# Side-chain edits in a minibinder designed against a DUF4426 protein

The target was a DUF4426 domain-containing protein from Pseudoalteromonas.

Target sequence: MIKILLPLVILSGLAQAKADKPFTIDNTQIYTDTTLFYSDKNIRPQSSDFKVKSAITMSNEDGERAVLLSVENLSSGRRILEPHHLMVTYADGTAKVLTSLPDKLSFKGGEIINVTVNLDSSLYPVISLVTSNNLQ

Starting binder sequence: SEEEERLRRELRAEHVKNVRRLIAYGKSDKDIRSIIMEIVPFQYGVDPKVETIAKEVLREVIAELRAQ

The predicted pose of the binder on its target:
């Protein structure tokens, strides 16, 4: 007879395409080849053979921030990029070394690799992202 | 499919916005493609279908904006 199992088809699940807020490239580029934008000289990136070649900052409607980096291994040997090799400075003068990277990032000598890094939320835009080799 | 068409529309809107900024920054088409294709998996996750669609839409957007 009739067995219309119209179970709850969860239509709202379908219409709920993930509403992640897209990241948009910020209107202002930051500088990486420079002398200094940080106010607290006690915070420094760990010494390494890496150098930031370029950085493109992004943000979304929720105030989350990310940076697409192009990083070079200046040495002739293999090196592993670690979070403490990178320091971010925000417009309020706050500087922090990073605490995580998306993946293990092994660079052959001279290799340039692009990596996108989540930054913690901040009310202030990023103004620099550097290694020890970008300072000075 | 309808879901695929929605994805294409979303990607197109995002690509137009970001490609315009990269053109204003003076990036070459090669660099624009490299940059955008790094952002795609960051935003959507690693998904070959999304990557393929994003590349197709990106080619169209670059051609359109460069012709302007």
């Amino acid at each position: 007879m009739i067995k219309i199992l119209l179970p709850l088809v969860i239509l709202s699940g379908l219409a709920q395409a993930k509403a992640d807020k897209p990241f948009t490239i910020d209107n202002t580029q930051i500088y990486t080849d420079t002398t200094l934008f940080y106010s607290d000289k006690n915070i420094r990136p760990q010494s390494s053979d890496f150098k930031v070649k370029s950085a493109i900052t992004m943000s979304n409607e929720d105030g989350e921030r990310a940076v697409l980096l192009s990083v070079e291994n200046l040495s002739s040997g293999r090196r592993i990029l670690e979070p403490h090799h990178l320091m971010v400075t925000y417009a309020d003068g706050t500087a922090k070394v990073l605490t995580s990277l998306p993946d293990k990032l092994s660079f052959k000598g001279g290799e340039i690799i692009n990596v996108t890094v989540n930054l913690d939320s901040s009310l202030y835009p990023v103004i620099s992202l550097v290694t020890s080799n970008n300072l000075q | 499919s309808e879901e695929e068409e929605r994805l294409r529309r979303e990607l197109r809107a995002e690509h137009v916005k970001n490609v315009r900024r990269l053109i204003a920054y003076g990036k070459s088409d090669k660099d624009i493609r490299s940059i955008i294709m790094e952002i795609v998996p960051f935003q959507y996750g690693v998904d070959p279908k999304v990557e393929t669609i994003a590349k197709e839409v990106l080619r169209e957007v670059i051609a359109e904006l460069r012709a302007q």

All structures and outcomes were computed, so they represent predictions rather than laboratory measurements.

## 1. Positions 14, 18 and 42

Phenylalanine in place of Glu14, tyrosine in place of Asn18 and arginine in place of Phe42 were computed to be strongly unfavorable. No reliable binding pose emerged. In the parent sequence, Glu14 touched target Pro22, Asn18 hydrogen-bonded to the backbone of target Ile25, and Phe42 lay against target Phe23, Met58, Ala66, Thr116 and Asn118. A charge in that largely nonpolar site was plausibly costly, although no edit was isolated.

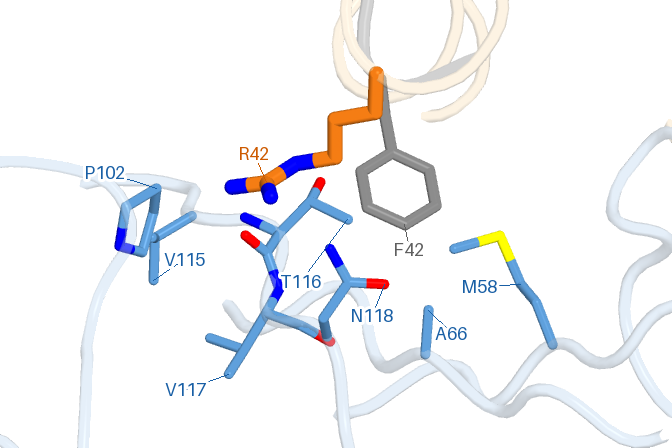
Arginine in place of Phe42, overlaid on the parent pose near target Met58, Ala66, Thr116 and Asn118, with the old side chain gray, the new one orange and target residues blue. Only one of the repeated predictions is pictured each time, with dashes for its possible hydrogen bonds; the description keeps to bonds found in a majority of the models.

## 2. Positions 18 and 38

With phenylalanine in place of Asn18 and valine in place of Glu38, the binder was far less likely to bind, by the model. Its placement became uncertain. Phenylalanine lacks the hydrogen-bonding amide of Asn18, and valine may have been too short to cover target Leu68 and Asn114 as Glu38 had.

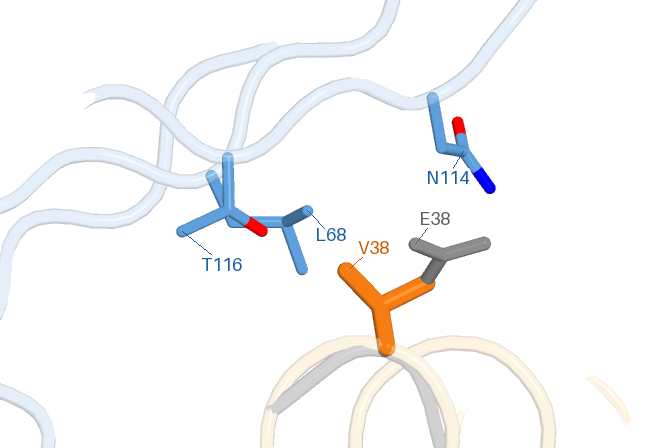
Valine in place of Glu38, overlaid on the parent pose beside target Leu68, Asn114 and Thr116.

## 3. Position 21

Histidine in place of Arg21 was expected to reduce affinity. Arg21, on the first helix, had run along target Ile25, Asp26 and Asn27, hydrogen-bonding to Asn27 and the Ile25 backbone. The variant could not be positioned with confidence, perhaps because a short, mostly neutral ring served this loop less well than a flexible, positive chain.

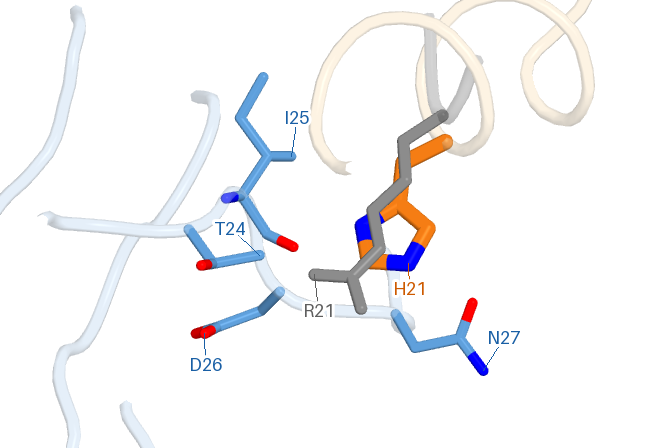
Histidine in place of Arg21, with target Thr24, Ile25, Asp26 and Asn27.

## 4. Position 38

Tryptophan in place of Glu38 was computed to be roughly neutral. It retained target Leu68 and Asn114, reached Val115 and hydrogen-bonded to Thr116, while binder Gln43 gained a bond to the backbone of target Lys21. These strands evidently had room for a large ring, but the extra contacts brought no clear benefit, and the edit was not kept.

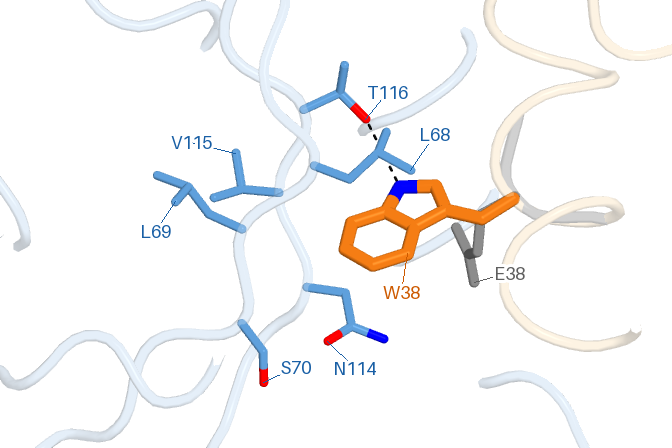
Tryptophan in place of Glu38, with the parent overlaid on the new pose near target Leu68, Asn114, Val115 and Thr116.

## 5. Positions 21, 39 and 43

Serine in place of Arg21, with tryptophan in place of both Ile39 and Gln43, was computed to be unfavorable. Ser21 touched only target Ile25. Trp39 added a hydrogen bond to target Thr116, whereas Trp43 lost the bond to the target Phe23 backbone. The binder shifted, possibly to accommodate the rings, making new contacts elsewhere but separating its Glu14 and Asn18 from target Pro22 and Ile25.

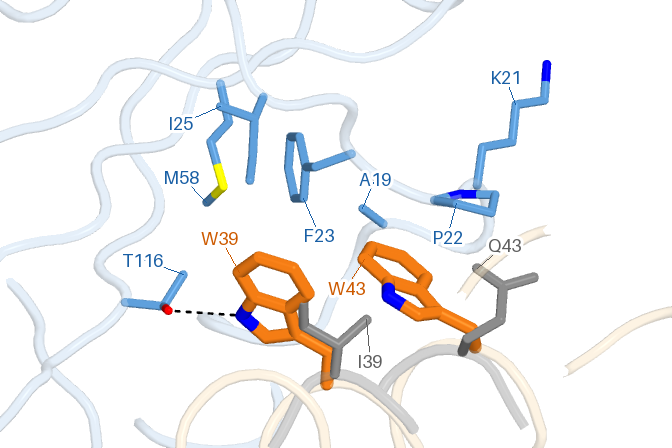
Tryptophan in place of Ile39 and Gln43, with the parent overlaid on the new pose near target Pro22, Phe23, Ile25, Met58 and Thr116.

## 6. Positions 38 and 39

A large drop in affinity was expected from alanine in place of Glu38 and valine in place of Ile39. The model found no dependable pose. Shortening both neighbors on the second helix probably left too little surface against target Leu68 and Asn114 at position 38, and Ile25 and Met58 at position 39.

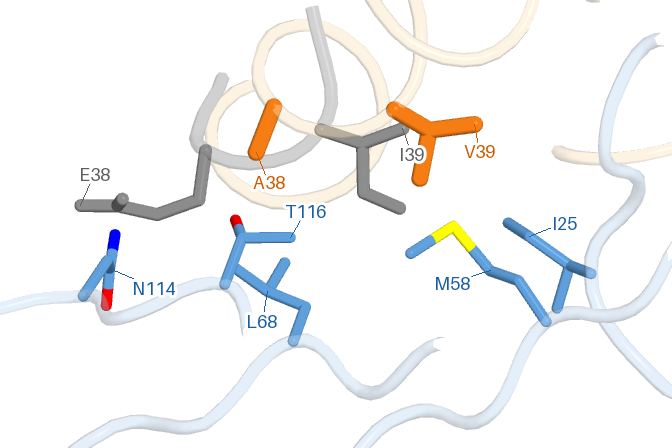
Alanine in place of Glu38 and valine in place of Ile39, with target Ile25, Met58, Leu68 and Asn114.

## 7. Position 43

Asparagine in place of Gln43 was expected to enhance affinity greatly. Asn43 preserved the contact with target Pro22 and the hydrogen bond to the Phe23 backbone, and now also rested against Phe23. Binder Asn18 additionally met target Thr24. An amide one methylene shorter may have let the loop sit more snugly. This variant became the parent sequence.

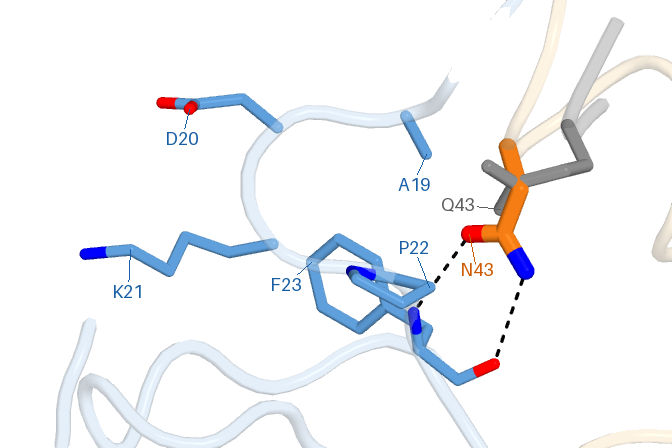
Asparagine in place of Gln43, beside target Lys21, Pro22 and Phe23.

## 8. Positions 21 and 42

Asparagine in place of Arg21 and isoleucine in place of Phe42 made binding much less likely, by the model. Asn21 still bonded to the target Ile25 backbone but no longer lay along the loop. Ile42 reached only target Thr116, suggesting that it could not fill the site as the ring had. Contacts from the first helix to target Pro22 and Thr24 also disappeared.

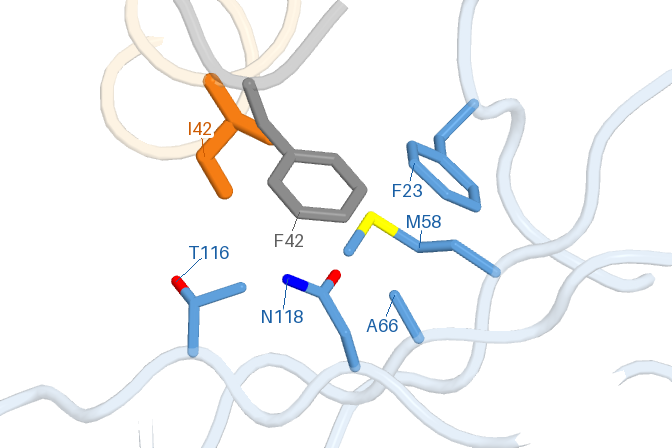
Isoleucine in place of Phe42, with target Phe23, Met58, Ala66, Thr116 and Asn118.

## 9. Positions 42, 44 and 53

Tyrosine in place of Phe42, asparagine in place of Tyr44 and valine in place of Ile53 were together expected to reduce affinity. Tyr42 maintained the ring's contacts and added a hydrogen bond to target Asn118. Asn44, however, only grazed the target Ala17–Ala19 stretch that Tyr44 had covered, and Val53 lost a faint contact with target Leu14. Contacts along the first helix also thinned, so the cost could not be assigned to one edit.

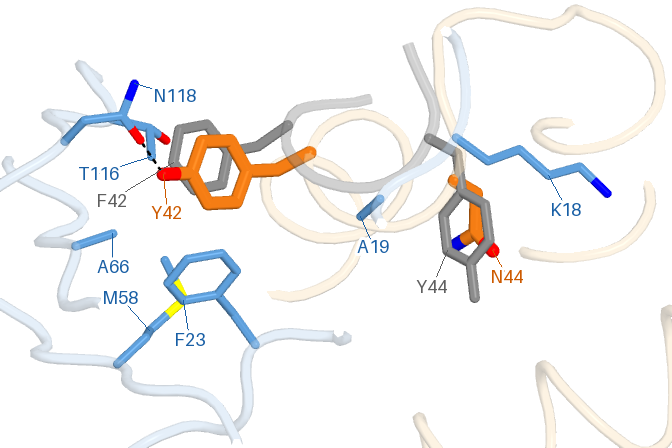
Tyrosine in place of Phe42 and asparagine in place of Tyr44, with target Lys18, Ala19, Phe23, Met58 and Asn118.

## 10. Positions 38 and 49

Arginine in place of Glu38 and glutamate in place of Lys49 were computed to be favorable. Arg38 stayed against target Leu68 and Asn114 and gained a hydrogen bond to the Leu69 backbone, something a long donor side chain is well suited to do. Glu49, on the third helix, touched target Leu14 as lysine had. Binder Ile39 took over from Ile35 against target Leu68, and Ile53 settled onto target Leu14. Both edits entered the parent sequence, their separate contributions unresolved.

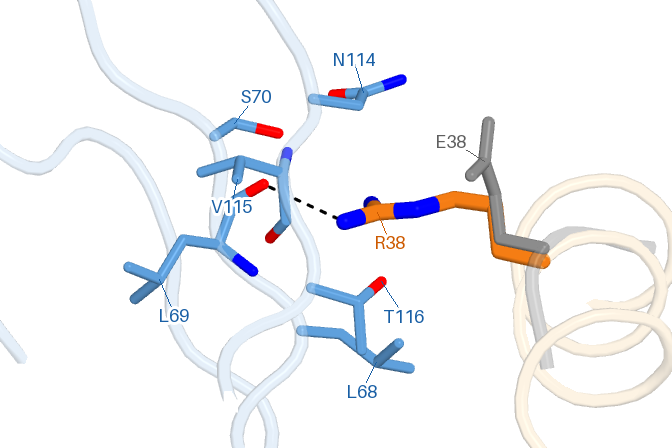
Arginine in place of Glu38, with target Leu68, Leu69, Asn114 and Val115.

## 11. Positions 14 and 22

Aspartate in place of Glu14 and valine in place of Leu22 were expected to reduce affinity sharply. Asp14 no longer held target Pro22, and Val22 only brushed target Ile25. Binder Arg21 also lost target Asp26, and Tyr44 lost target Ala17 and Ala19. Both edits preserved chemical character, which suggested that reach mattered at one or both positions.

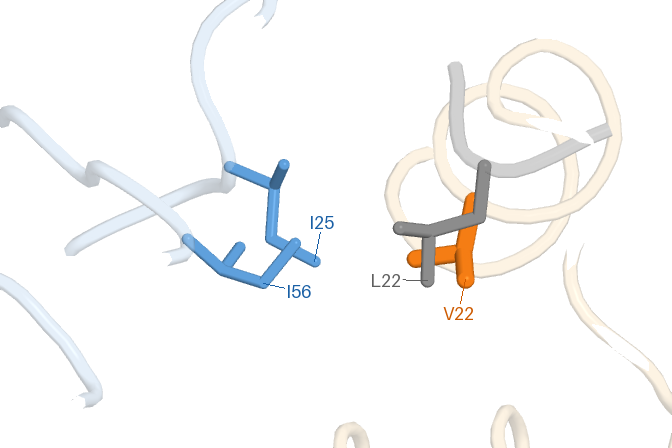
Valine in place of Leu22, near target Ile25 and Ile56.

## 12. Positions 21, 22 and 42

By the model, a variant with glutamine in place of Arg21, phenylalanine in place of Leu22 and isoleucine in place of Phe42 was far less likely to bind. No trustworthy complex was obtained. It again lacked the ring at position 42, and it also altered two neighbors of target Ile25, so several causes were possible.

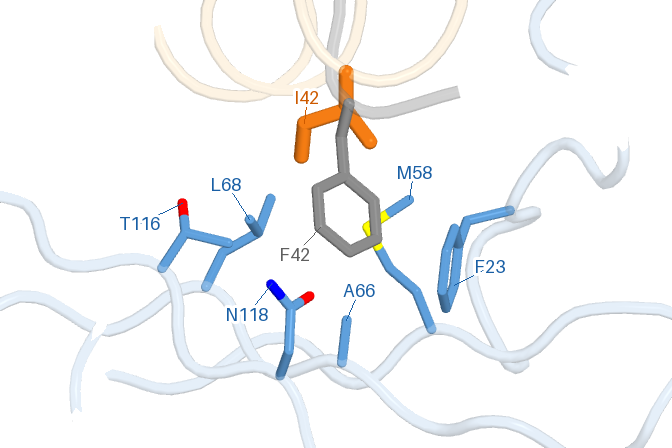
Isoleucine in place of Phe42, among target Phe23, Met58, Ala66, Leu68 and Thr116.

## 13. Positions 21, 38 and 44

Glutamine in place of Arg21, tyrosine in place of Arg38 and phenylalanine in place of Tyr44 were computed to be unfavorable. Gln21 followed the target loop without bonding to the Ile25 backbone. Tyr38 exchanged the bond to the target Leu69 backbone for one to Asn114, and Phe44 kept only marginal contact with target Lys18. The loss of backbone bonds and of loop coverage may both have contributed.

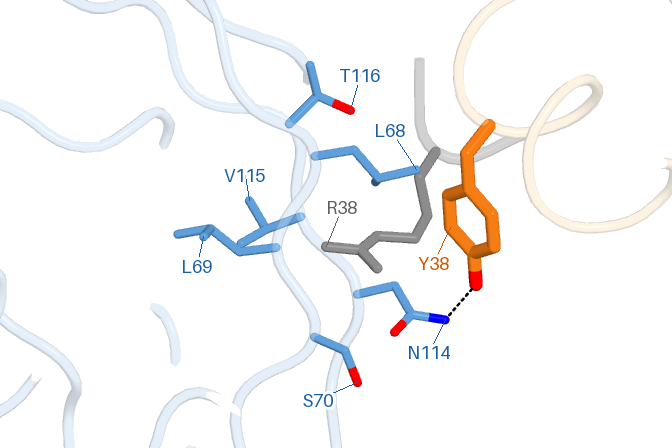
Tyrosine in place of Arg38, with target Leu68, Leu69 and Asn114.

## 14. Positions 3, 21 and 35

Alanine in place of Glu3, lysine in place of Arg21 and threonine in place of Ile35 were expected to enhance affinity. Ala3 touched target Leu14, whereas glutamate had touched Ala15. Lys21 retained a positive charge and the bond to the target Ile25 backbone but gave up Asp26 and Asn27. Thr35 only skimmed target Ile56, against which isoleucine had packed, and binder Lys17 left target Thr24. These contacts did not explain the gain. All three edits were carried into the parent sequence.

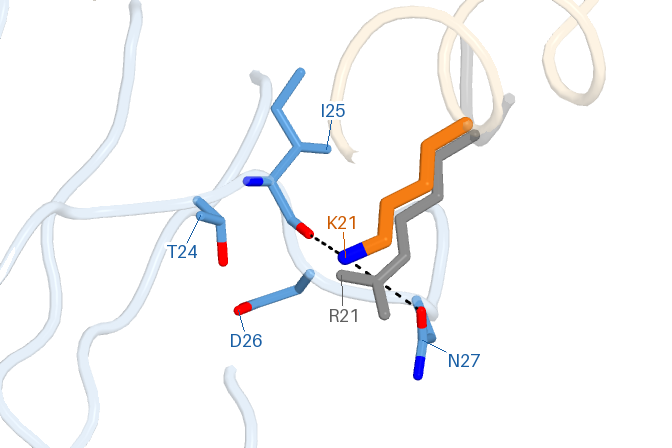
Lysine in place of Arg21, beside target Thr24, Ile25, Asp26 and Asn27.

## 15. Positions 6 and 43

Leucine in place of Arg6 and phenylalanine in place of Asn43 were computed to be highly unfavorable. The binding pose became unreliable. Arg6 had been peripheral, lightly touching target Leu14, Ala15, Ala17 and Lys18. Replacing the amide that bonded to the target Phe23 backbone with a bulky ring was the likelier cause, though this was not tested alone.

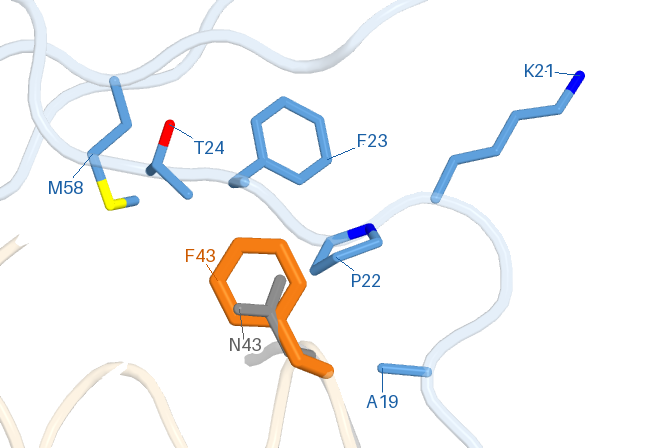
Phenylalanine in place of Asn43, overlaid on the parent pose near target Lys21, Pro22 and Phe23.

## 16. Position 25

Methionine in place of Tyr25 left predicted affinity essentially unchanged. Tyr25 had touched target Ile25 and Gln29 and hydrogen-bonded to the backbone of Asp26 and Asn27, whereas Met25 met only Gln29. Those bonds apparently contributed little net benefit, perhaps because water could replace them. The parent sequence kept tyrosine.

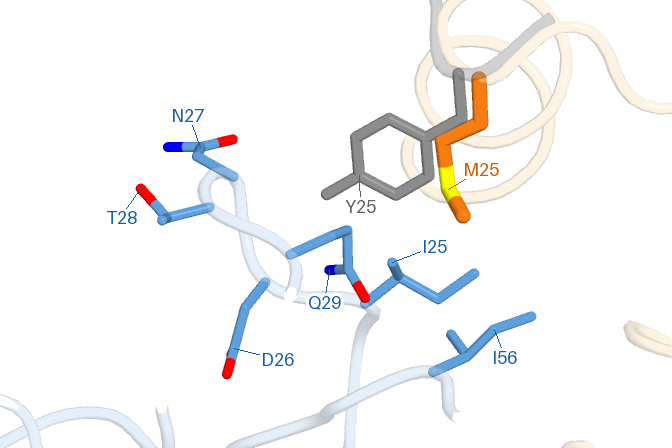
Methionine in place of Tyr25, with target Ile25, Asp26, Asn27 and Gln29.

## 17. Position 38

Leucine in place of Arg38 made the binder less likely to bind, by the model. Leu38 still covered target Leu68 and Asn114 but could not reproduce the bonds that arginine now made to the backbone of Leu69 and Val115. Binder Ile39 also lost target Leu68. This single edit suggested that arginine's polar tip supplied something that nonpolar packing could not.

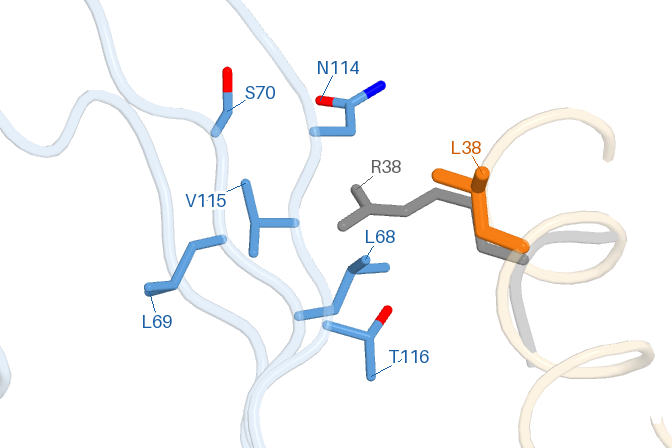
Leucine in place of Arg38, with target Leu68, Leu69, Asn114 and Val115.

## 18. Positions 25, 44 and 53

Methionine in place of Tyr25, serine in place of Tyr44 and valine in place of Ile53 were expected to reduce affinity substantially. Met25 made only glancing contacts, Ser44 released target Ala17–Ala19, and Val53 released target Leu14. Binder Leu7 and Glu14 also lost target Ala17 and Pro22. Because Met25 alone had been neutral, the smaller side chains at 44 and 53 were the more probable cause.

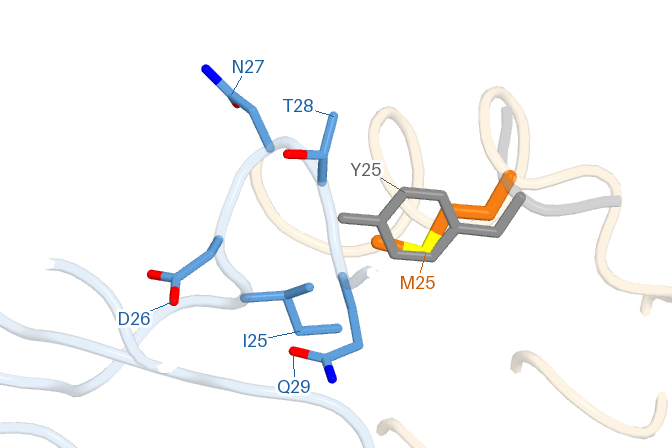
Methionine in place of Tyr25, along target Ile25 to Gln29.

## Final design and target preferences

Variant 14 was the best overall and was computed to be far more favorable than the start, with a confidently predicted interface. It carried Ala3, Lys21, Thr35, Arg38, Asn43 and Glu49.

Final binder sequence: SEAEERLRRELRAEHVKNVRKLIAYGKSDKDIRSTIMRIVPFNYGVDPEVETIAKEVLREVIAELRAQ

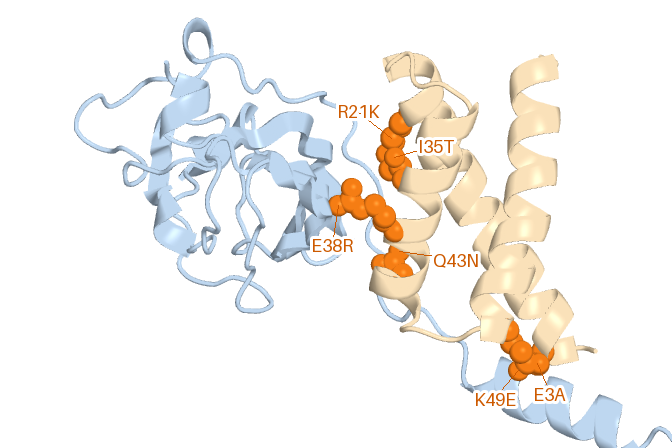
The final complex, with the target pale blue, the binder pale orange and side chains that differ from the start as orange spheres.

The predictions favored a binder that combined nonpolar packing with hydrogen bonds to the target's backbone. The clearest preferences, supported by single edits, were asparagine over glutamine at binder position 43 for target Phe23, arginine over leucine at 38 for target Leu69 and Val115, and arginine over histidine at 21 for target Ile25. Lysine also served at 21, consistent with a preference for a long, positive side chain. Position 25 accepted either tyrosine or methionine.

Evidence from combined edits was less specific. It favored keeping the Phe42 ring against target Phe23, Met58 and Ala66, the aliphatic Leu22 and Ile39 around target Ile25, and the small amide of Asn18 at that residue's backbone. It also favored the reach of Glu14 toward target Pro22, Tyr44 toward Ala17–Ala19 and Ile53 toward Leu14. Variants that shortened these side chains, removed the ring at 42, or placed bulky aromatics at 18 or 43 were all predicted to bind less well.